# Side-chain substitutions in a minibinder against a bacterial CENP-V/GFA domain-containing protein

Target sequence: MIKGSCCCKAVQFELANKPSFVGTCHCSRCRKVGARTIAFINKEDLGWIAGKDCVQVFEPIAPYIYARCFCKICGTSLGEILSTEDSFPIAANALDGDFGLTNQSHEFVGEKPSWYNICDDAPQNDGHPEKV

Starting minibinder, 93 residues: GIITQDFQVFIMLRSKSPDGEEEKIILKIRVTFDEDKKEAEVEILSVKVSDPEVKLTIEVEVIFKNGKFYAVVTITDEDGDVMKVMPLLQIDR

Backbone model:
């Protein structure tokens, strides 16, 4: 079991298995919520321990599609942890232990601020289809 | 040795059009690694796109580079515009 929690510990959850994918998004919205690194998980692995009712969702405004969640008490970003899909991204920083994966990709790197340097060698992607 | 492992790849895509439409793509693949030959074969198990009306062509190959395996995913939209992502594949041991 891998434990996860918010800063104030009102929200607590666990994962039966490690995330299947870890990636880092550099888009401005991910920077503003402070949770750029996502851990992709299967819904069946998620178990709530405490404080699910403290999780608040920010519903996206079109054309955006990500329903980002956070602890309403301390503001900790939790990603799409209330998703009804079979799998979904959560904020990797909410996980309280190592789970044997490193960051696998960087997305939307054209929006990366100049004051931040990527130090791993994971591939960097633009995220925008382009004419060939 | 030979290792077969399933992976999920989460891909974020955003159109440069004025609408700035976003899509989430969940790609499930099965990769058979030959670590001795530094080669791999890949099978696409499923593709799920957040908007089911959106049609995408997805091609995957696996490459070995700098001691690591990567899935090279090529995504072509209905307009013929192309995007590539190349996530690291991490073998469970």
């Amino acid at each position: 079991m891998i434990k996860g929690s918010c800063c104030c510990k009102a929200v607590q959850f666990e994962l039966a298995n490690k995330p299947s994918f870890v990636g880092t998004c550099h888009c401005s919205r991910c920077r503003k919520v402070g949770a750029r690194t996502i851990a992709f998980i299967n819904k069946e692995d998620l178990g709530w321990i405490a404080g699910k009712d403290c999780v608040q969702v920010f519903e996206p405004i079109a054309p955006y599609i990500y329903a980002r969640c956070f602890c309403k008490i301390c503001g900790t970003s939790l990603g799409e942890i209330l998703s009804t899909e079979d799998s979904f991204p959560i904020a990797a920083n909410a996980l309280d232990g190592d789970f044997g994966l490193t960051n696998q990709s960087h997305e939307f790197v054209g929006e990366k601020p100049s004051w931040y340097n990527i130090c791993d060698d994971a591939p960097q992607n633009d995220g925008h289809p382009e004419k060939v | 040795g030979i290792i077969t492992q399933d992976f999920q790849v989460f891909i974020m895509l955003r159109s440069k059009s004025p609408d700035g439409e976003e899509e989430k793509i969940i790609l499930k693949i099965r990769v058979t690694f030959d670590e001795d030959k530094k080669e791999a074969e890949v099978e696409i198990l499923s593709v799920k796109v957040s908007d089911p009306e959106v049609k995408l062509t997805i091609e995957v190959e696996v490459i070995f580079k700098n001691g690591k395996f990567y899935a090279v995913v090529t995504i072509t939209d209905e307009d013929g515009d192309v995007m590539k992502v190349m996530p690291l594949l991490q073998i469970d041991r």

The site on this CENP-V/GFA domain-containing protein includes an aromatic patch around Phe21, Phe40 and Tyr66, charged residues such as Arg29 and Glu80, and a C-terminal loop that runs through Pro123 to Val132. The binder meets it mainly with strands 1, 2 and 6.

All structures and effects on binding described here are computed from models of the complex, not measured. Each round tests one binder substitution against the template, meaning the best design so far.

## 1. Serine in place of Lys24

Lys24, on binder strand 2, forms a salt bridge with target Glu80 and lies against Ile65 and Tyr66. With serine, predicted affinity is much lower, and the template is unchanged. The variant cannot be placed reliably on the target, so its contacts are unknown. Serine probably lacks both the reach and the charge this position needs.

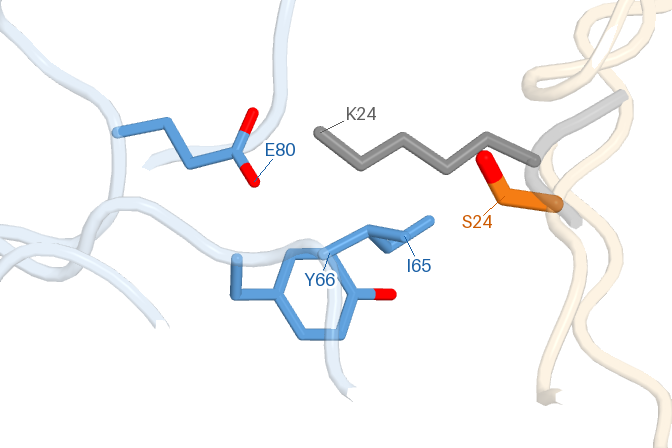
Serine (orange) in place of Lys24 (gray), with target Ile65, Tyr66 and Glu80 in blue. These views use one predicted model apiece and draw its polar contacts as dashes; the text follows the consensus of the predictions, so the two can differ.

## 2. Valine in place of Met86

Met86, on binder strand 6, rests against target Pro123. Valine is predicted to destabilize the complex greatly, so methionine stays. No trustworthy binding arrangement emerges, but a short, branched side chain may be unable to reach the proline ring as flexible methionine does.

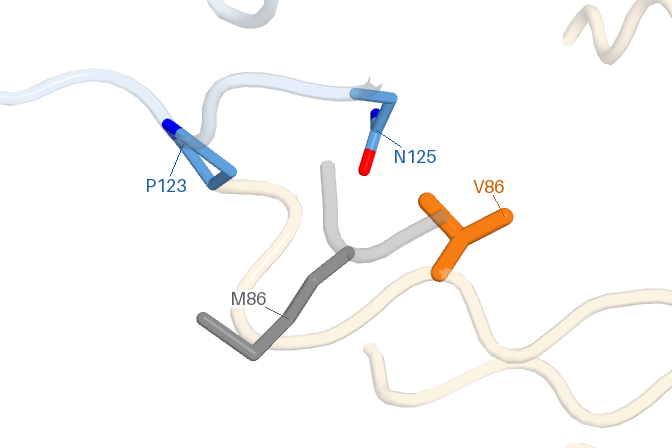
Valine in place of Met86, with target Pro123 and Asn125.

## 3. Glutamate in place of Met83

Met83, also on strand 6, lies along target Gly127, His128 and Pro129. The glutamate variant is predicted to bind more weakly and is set aside.

Glu83 only grazes target Asn125, and binder Asp81 loses its packing against the target loop. New contacts, including a salt bridge from binder Lys84 to target Glu107, apparently do not compensate. This stretch of loop seems to prefer a nonpolar partner to a carboxylate.

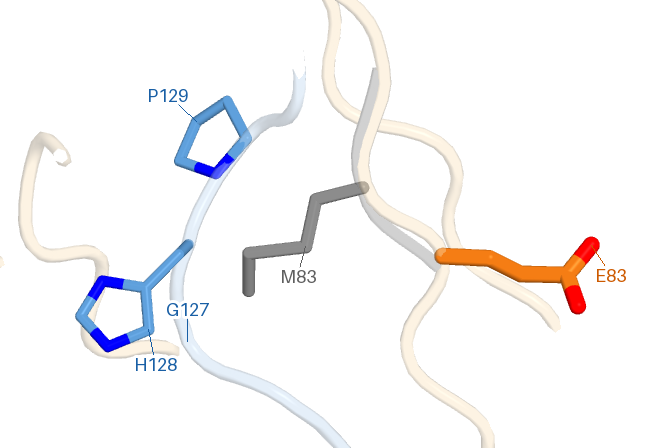
Glutamate in place of Met83, with target Gly127, His128 and Pro129.

## 4. Tyrosine in place of Leu13

Leu13, on binder strand 1, touches target Pro129. Predicted affinity is much higher with tyrosine, and this variant becomes the template.

Tyr13 touches the same proline, while binder Met12, Arg14 and Lys16 each lose an interaction, so the contacts alone do not explain the gain. Aromatic rings often stack favorably on proline, which is a plausible cause.

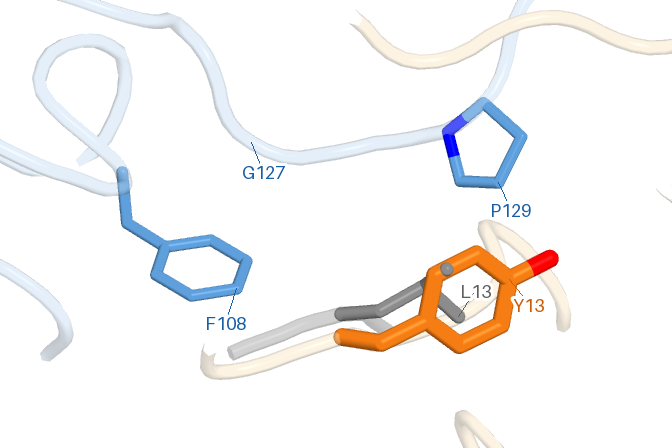
Tyrosine in place of Leu13, with target Phe108, Gly127 and Pro129.

## 5. Tyrosine in place of Phe10

Phe10, on binder strand 1, sits among target Phe21, Ile38, Phe40, Tyr66 and Pro89. The tyrosine variant is predicted to bind far more weakly and is not kept.

Tyr10 retains most of this packing, but its contact with target Tyr66 becomes a hydrogen bond. Fitting a hydroxyl into this largely nonpolar patch may cost more than the bond returns.

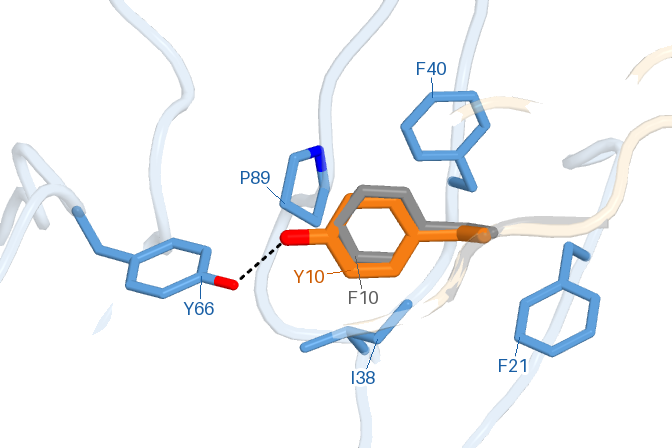
Tyrosine in place of Phe10, with target Phe21, Ile38, Phe40, Tyr66 and Pro89.

## 6. Isoleucine in place of Pro87

Pro87, on binder strand 6, contacts target Phe21. Isoleucine is predicted to stabilize the complex and joins Tyr13 in the template.

Ile87 still meets Phe21. Hydrogen bonds involving the backbone appear between binder Gln8 and target Ser20 and between binder Met12 and target Glu107, and binder Lys16 regains its salt bridge to target Glu130. Binder Phe10 and Val85 lose some packing. Isoleucine suits a β-strand better than proline and may let the sheet settle more favorably on the target.

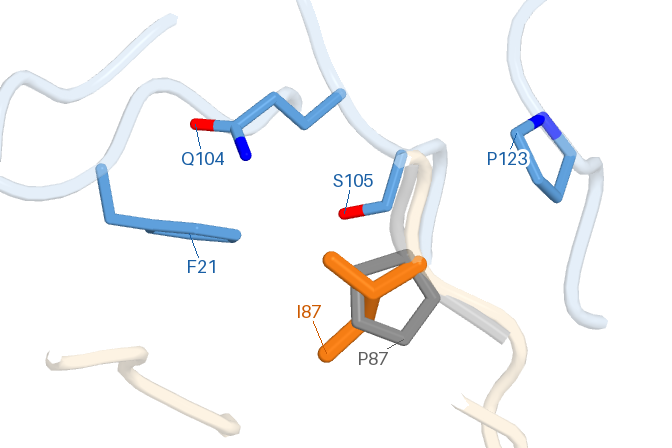
Isoleucine in place of Pro87, with target Phe21, Gln104, Ser105 and Pro123.

## 7. Valine in place of Met12

Met12, on binder strand 1, touches target Cys25 and Phe108 and makes a backbone hydrogen bond with Glu107. Valine lowers predicted affinity, so the template keeps methionine.

Val12 retains only the Phe108 contact, and binder Glu22 loses its hydrogen bond to the backbone of target Ile65. The longer side chain is probably needed to reach Cys25.

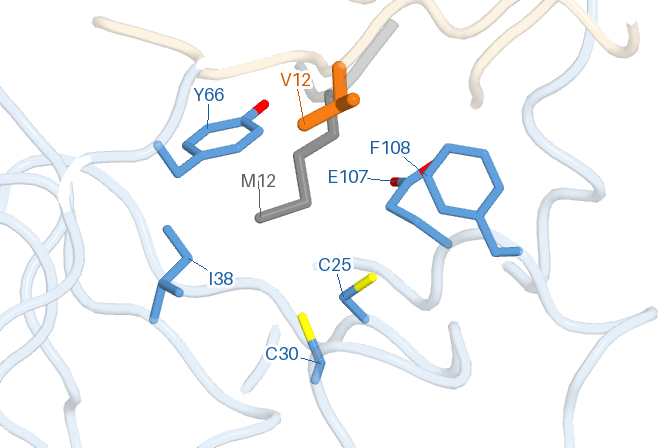
Valine in place of Met12, with target residues including Cys25, Glu107 and Phe108.

## 8. Methionine in place of Phe10

In the current template, Phe10 contacts target Phe21, Phe40, Tyr66 and Pro89. Methionine leaves predicted affinity about the same and is not adopted.

Met10 touches only Phe40 and Pro89, while binder Val85 regains contact with target Asn125. A flexible hydrophobic side chain seems an adequate substitute for the ring.

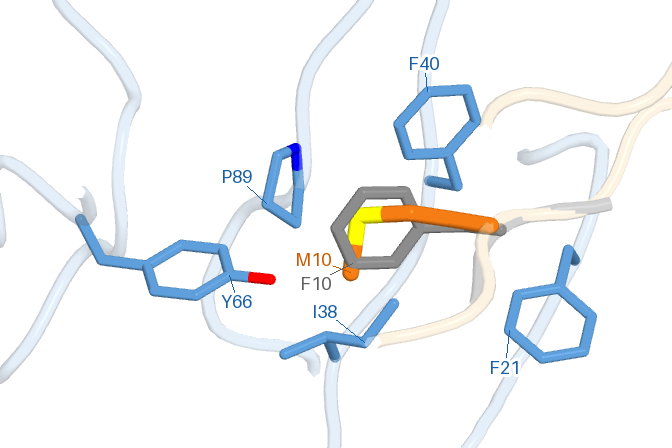
Methionine in place of Phe10, with target Phe21, Ile38, Phe40, Tyr66 and Pro89.

## 9. Valine in place of Ile11

Ile11, on binder strand 1, makes only glancing contact with target Glu107. The valine variant is predicted to bind about as tightly, and the template stands. Val11 is just as peripheral, suggesting that the extra methyl group of isoleucine contributes little.

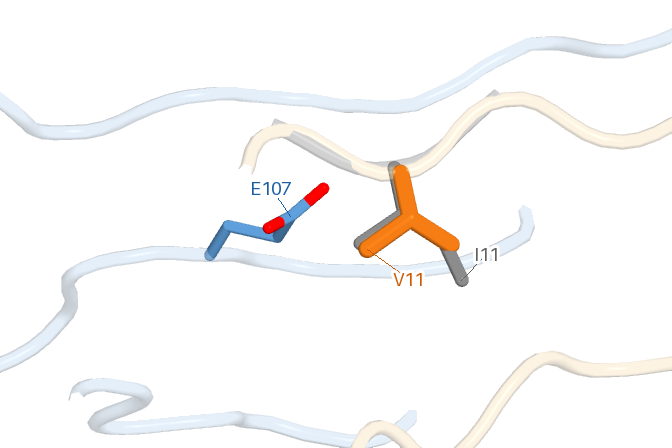
Valine in place of Ile11, with target Glu107.

## 10. Histidine in place of Asp81

Asp81, on binder strand 6, lies against target Pro129, Glu130 and Lys131. Predicted stability of the complex is essentially unchanged with histidine, and aspartate stays. His81 meets the same residues, so a negative charge appears unnecessary here.

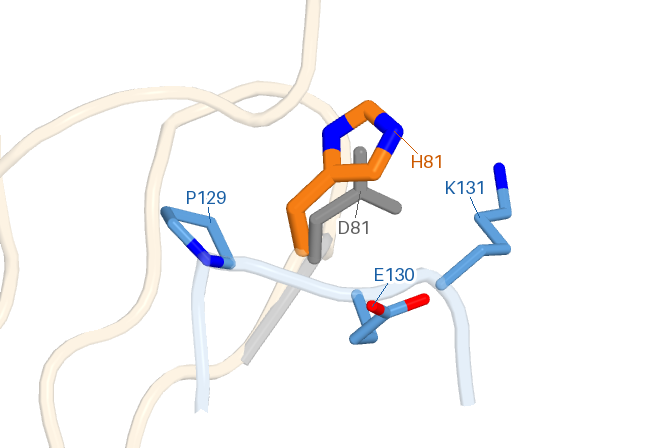
Histidine in place of Asp81, with target Pro129, Glu130 and Lys131.

## 11. Methionine in place of Tyr70

Tyr70, on binder strand 5, leans on target Pro123. Methionine gives similar predicted affinity and is not carried forward.

Met70 keeps the proline contact, for which nonpolar surface may be enough. Elsewhere, binder Gln90 gains a hydrogen bond to the backbone of target Gly100, and binder Lys16 loses its salt bridge.

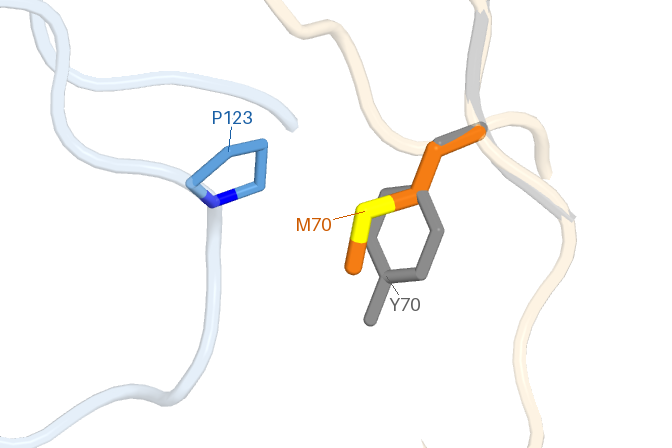
Methionine in place of Tyr70, with target Pro123.

## 12. Leucine in place of Lys84

Lys84, on binder strand 6, scarcely reaches target Asn125. Leucine is predicted to have no clear effect on the complex, leaving the template as it is. Leu84 is similarly remote and presumably finds no target surface to bury itself against.

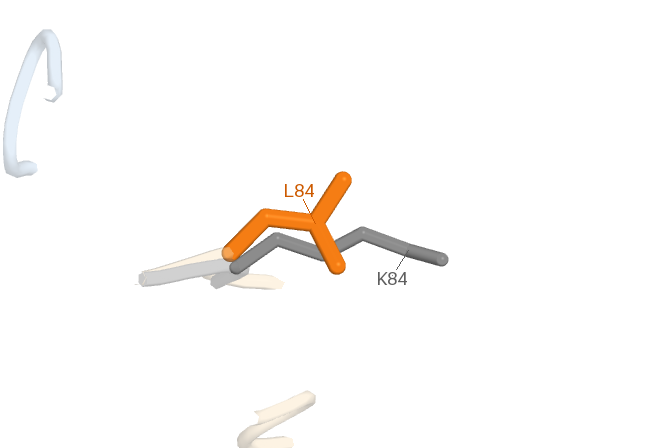
Leucine in place of Lys84, with no target residue near enough to be drawn.

## 13. Tryptophan in place of Asp92

Asp92, in a binder loop, forms a salt bridge with target Lys18. With tryptophan, predicted affinity holds roughly level, and aspartate is retained.

Trp92 lies against target Lys18, Gly100 and Leu101. The added packing may simply offset the lost charge pair.

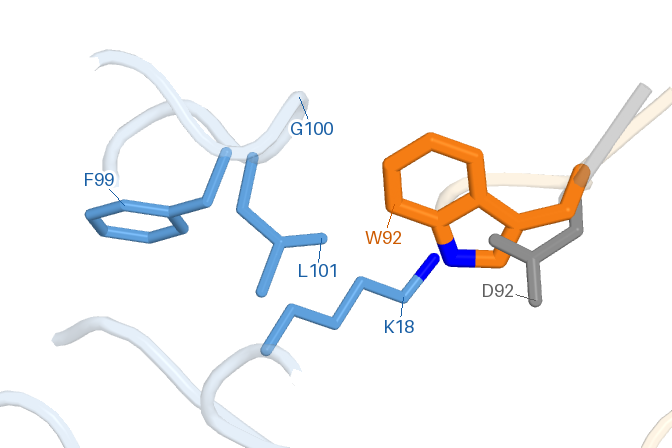
Tryptophan in place of Asp92, with target Lys18, Phe99, Gly100 and Leu101.

## 14. Histidine in place of Gln8

Gln8, on binder strand 1, hydrogen-bonds to target Ser20 and Asn42 and touches Phe40. The substitution is predicted to destabilize the complex and is dropped.

His8 keeps its packing and a hydrogen bond to Ser20, but loses both the bond to Asn42 and the backbone bond with Ser20. Binder Val9 and Ile87 also lose contact with target Phe21. The rigid ring probably cannot reproduce the bonding geometry of the glutamine amide.

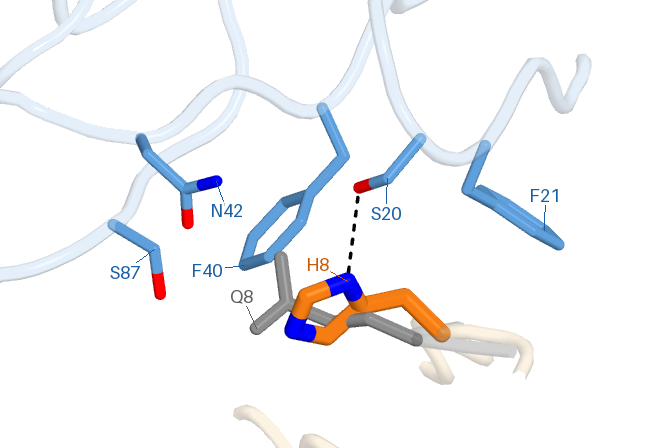
Histidine in place of Gln8, with target Ser20, Phe21, Phe40, Asn42 and Ser87.

## 15. Leucine in place of Phe10

Binder Phe10 faces target Phe21, Phe40, Tyr66 and Pro89. The leucine variant is predicted to bind about as well, and phenylalanine remains.

Leu10 keeps all these partners except Tyr66, and binder Met12 gains packing against target Glu107. Taken with the methionine and tyrosine variants, this suggests that nonpolar character matters more here than aromaticity.

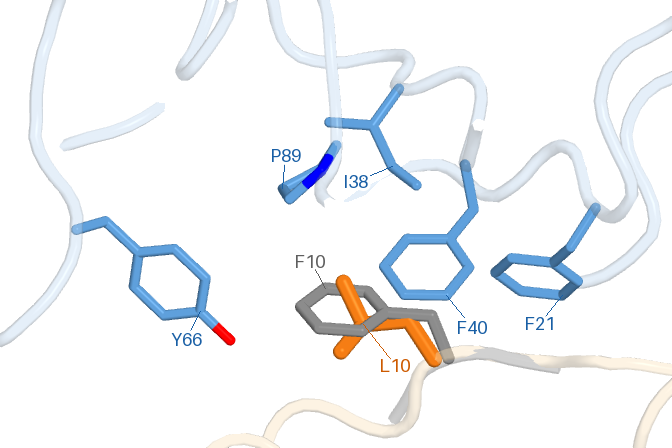
Leucine in place of Phe10, with target Phe21, Ile38, Phe40, Tyr66 and Pro89.

## 16. Asparagine in place of Arg14

Arg14, on binder strand 1, forms a salt bridge with target Glu111, touches Phe108 and makes a backbone hydrogen bond with His128. It also lies near the like-charged target Arg29. Predicted affinity is about the same with asparagine, so the template is retained.

Asn14 keeps the Phe108 contact and the backbone bond, and also rests against His128. The salt bridges from binder positions 14 and 16 are lost, a cost perhaps balanced by relief of the repulsion from Arg29.

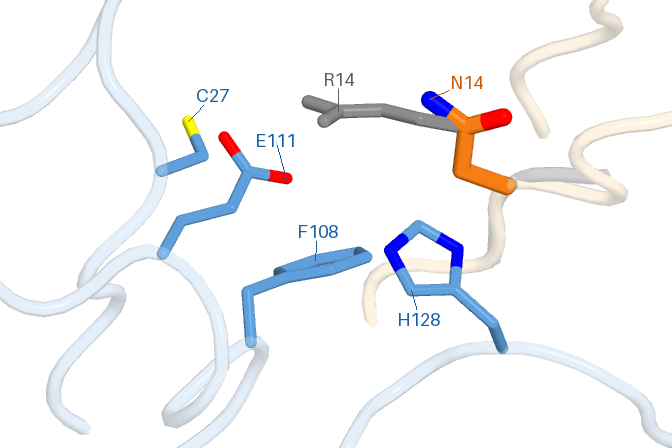
Asparagine in place of Arg14, with target Cys27, Phe108, Glu111 and His128.

## The final design

The best design carries tyrosine in place of Leu13 and isoleucine in place of Pro87. Its interface is modelled with confidence, and its predicted affinity is much higher than that of the starting design.

Final sequence: GIITQDFQVFIMYRSKSPDGEEEKIILKIRVTFDEDKKEAEVEILSVKVSDPEVKLTIEVEVIFKNGKFYAVVTITDEDGDVMKVMILLQIDR

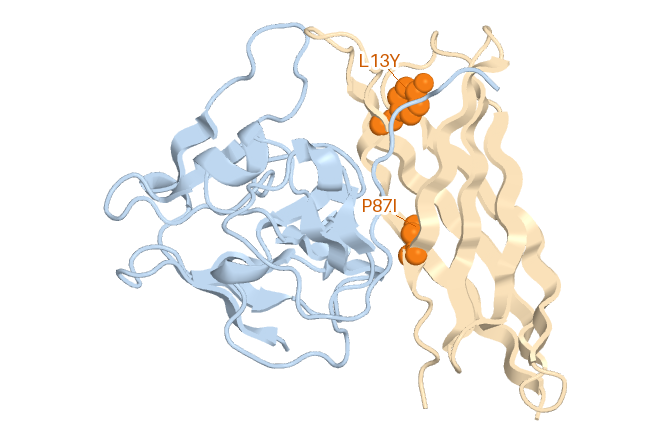
The whole final complex, with the target in pale blue, the binder in pale orange, and the substituted Tyr13 and Ile87 side chains as orange spheres.

## What this target wants from a binder

Along the target's C-terminal loop, the predictions favor large side chains with ample nonpolar surface: binder Tyr13 against target Pro129, Met83 along Gly127 to Pro129, and Met86 against Pro123. At the aromatic patch, they favor isoleucine over proline at binder position 87 and a nonpolar residue at position 10, where phenylalanine, methionine and leucine are comparable.

Reach and polar geometry appear to matter elsewhere. The models prefer binder Lys24 paired with target Glu80, binder Gln8 bonded to target Ser20 and Asn42, and binder Met12 extending to target Cys25. Binder positions 11, 14, 70, 81, 84 and 92 each tolerate the one alternative tested, without a predicted gain.

The predictions disfavor short replacements at binder positions 12, 24 and 86, a carboxylate at 83, histidine at 8 and the tyrosine hydroxyl at 10, even though that hydroxyl can make a new hydrogen bond.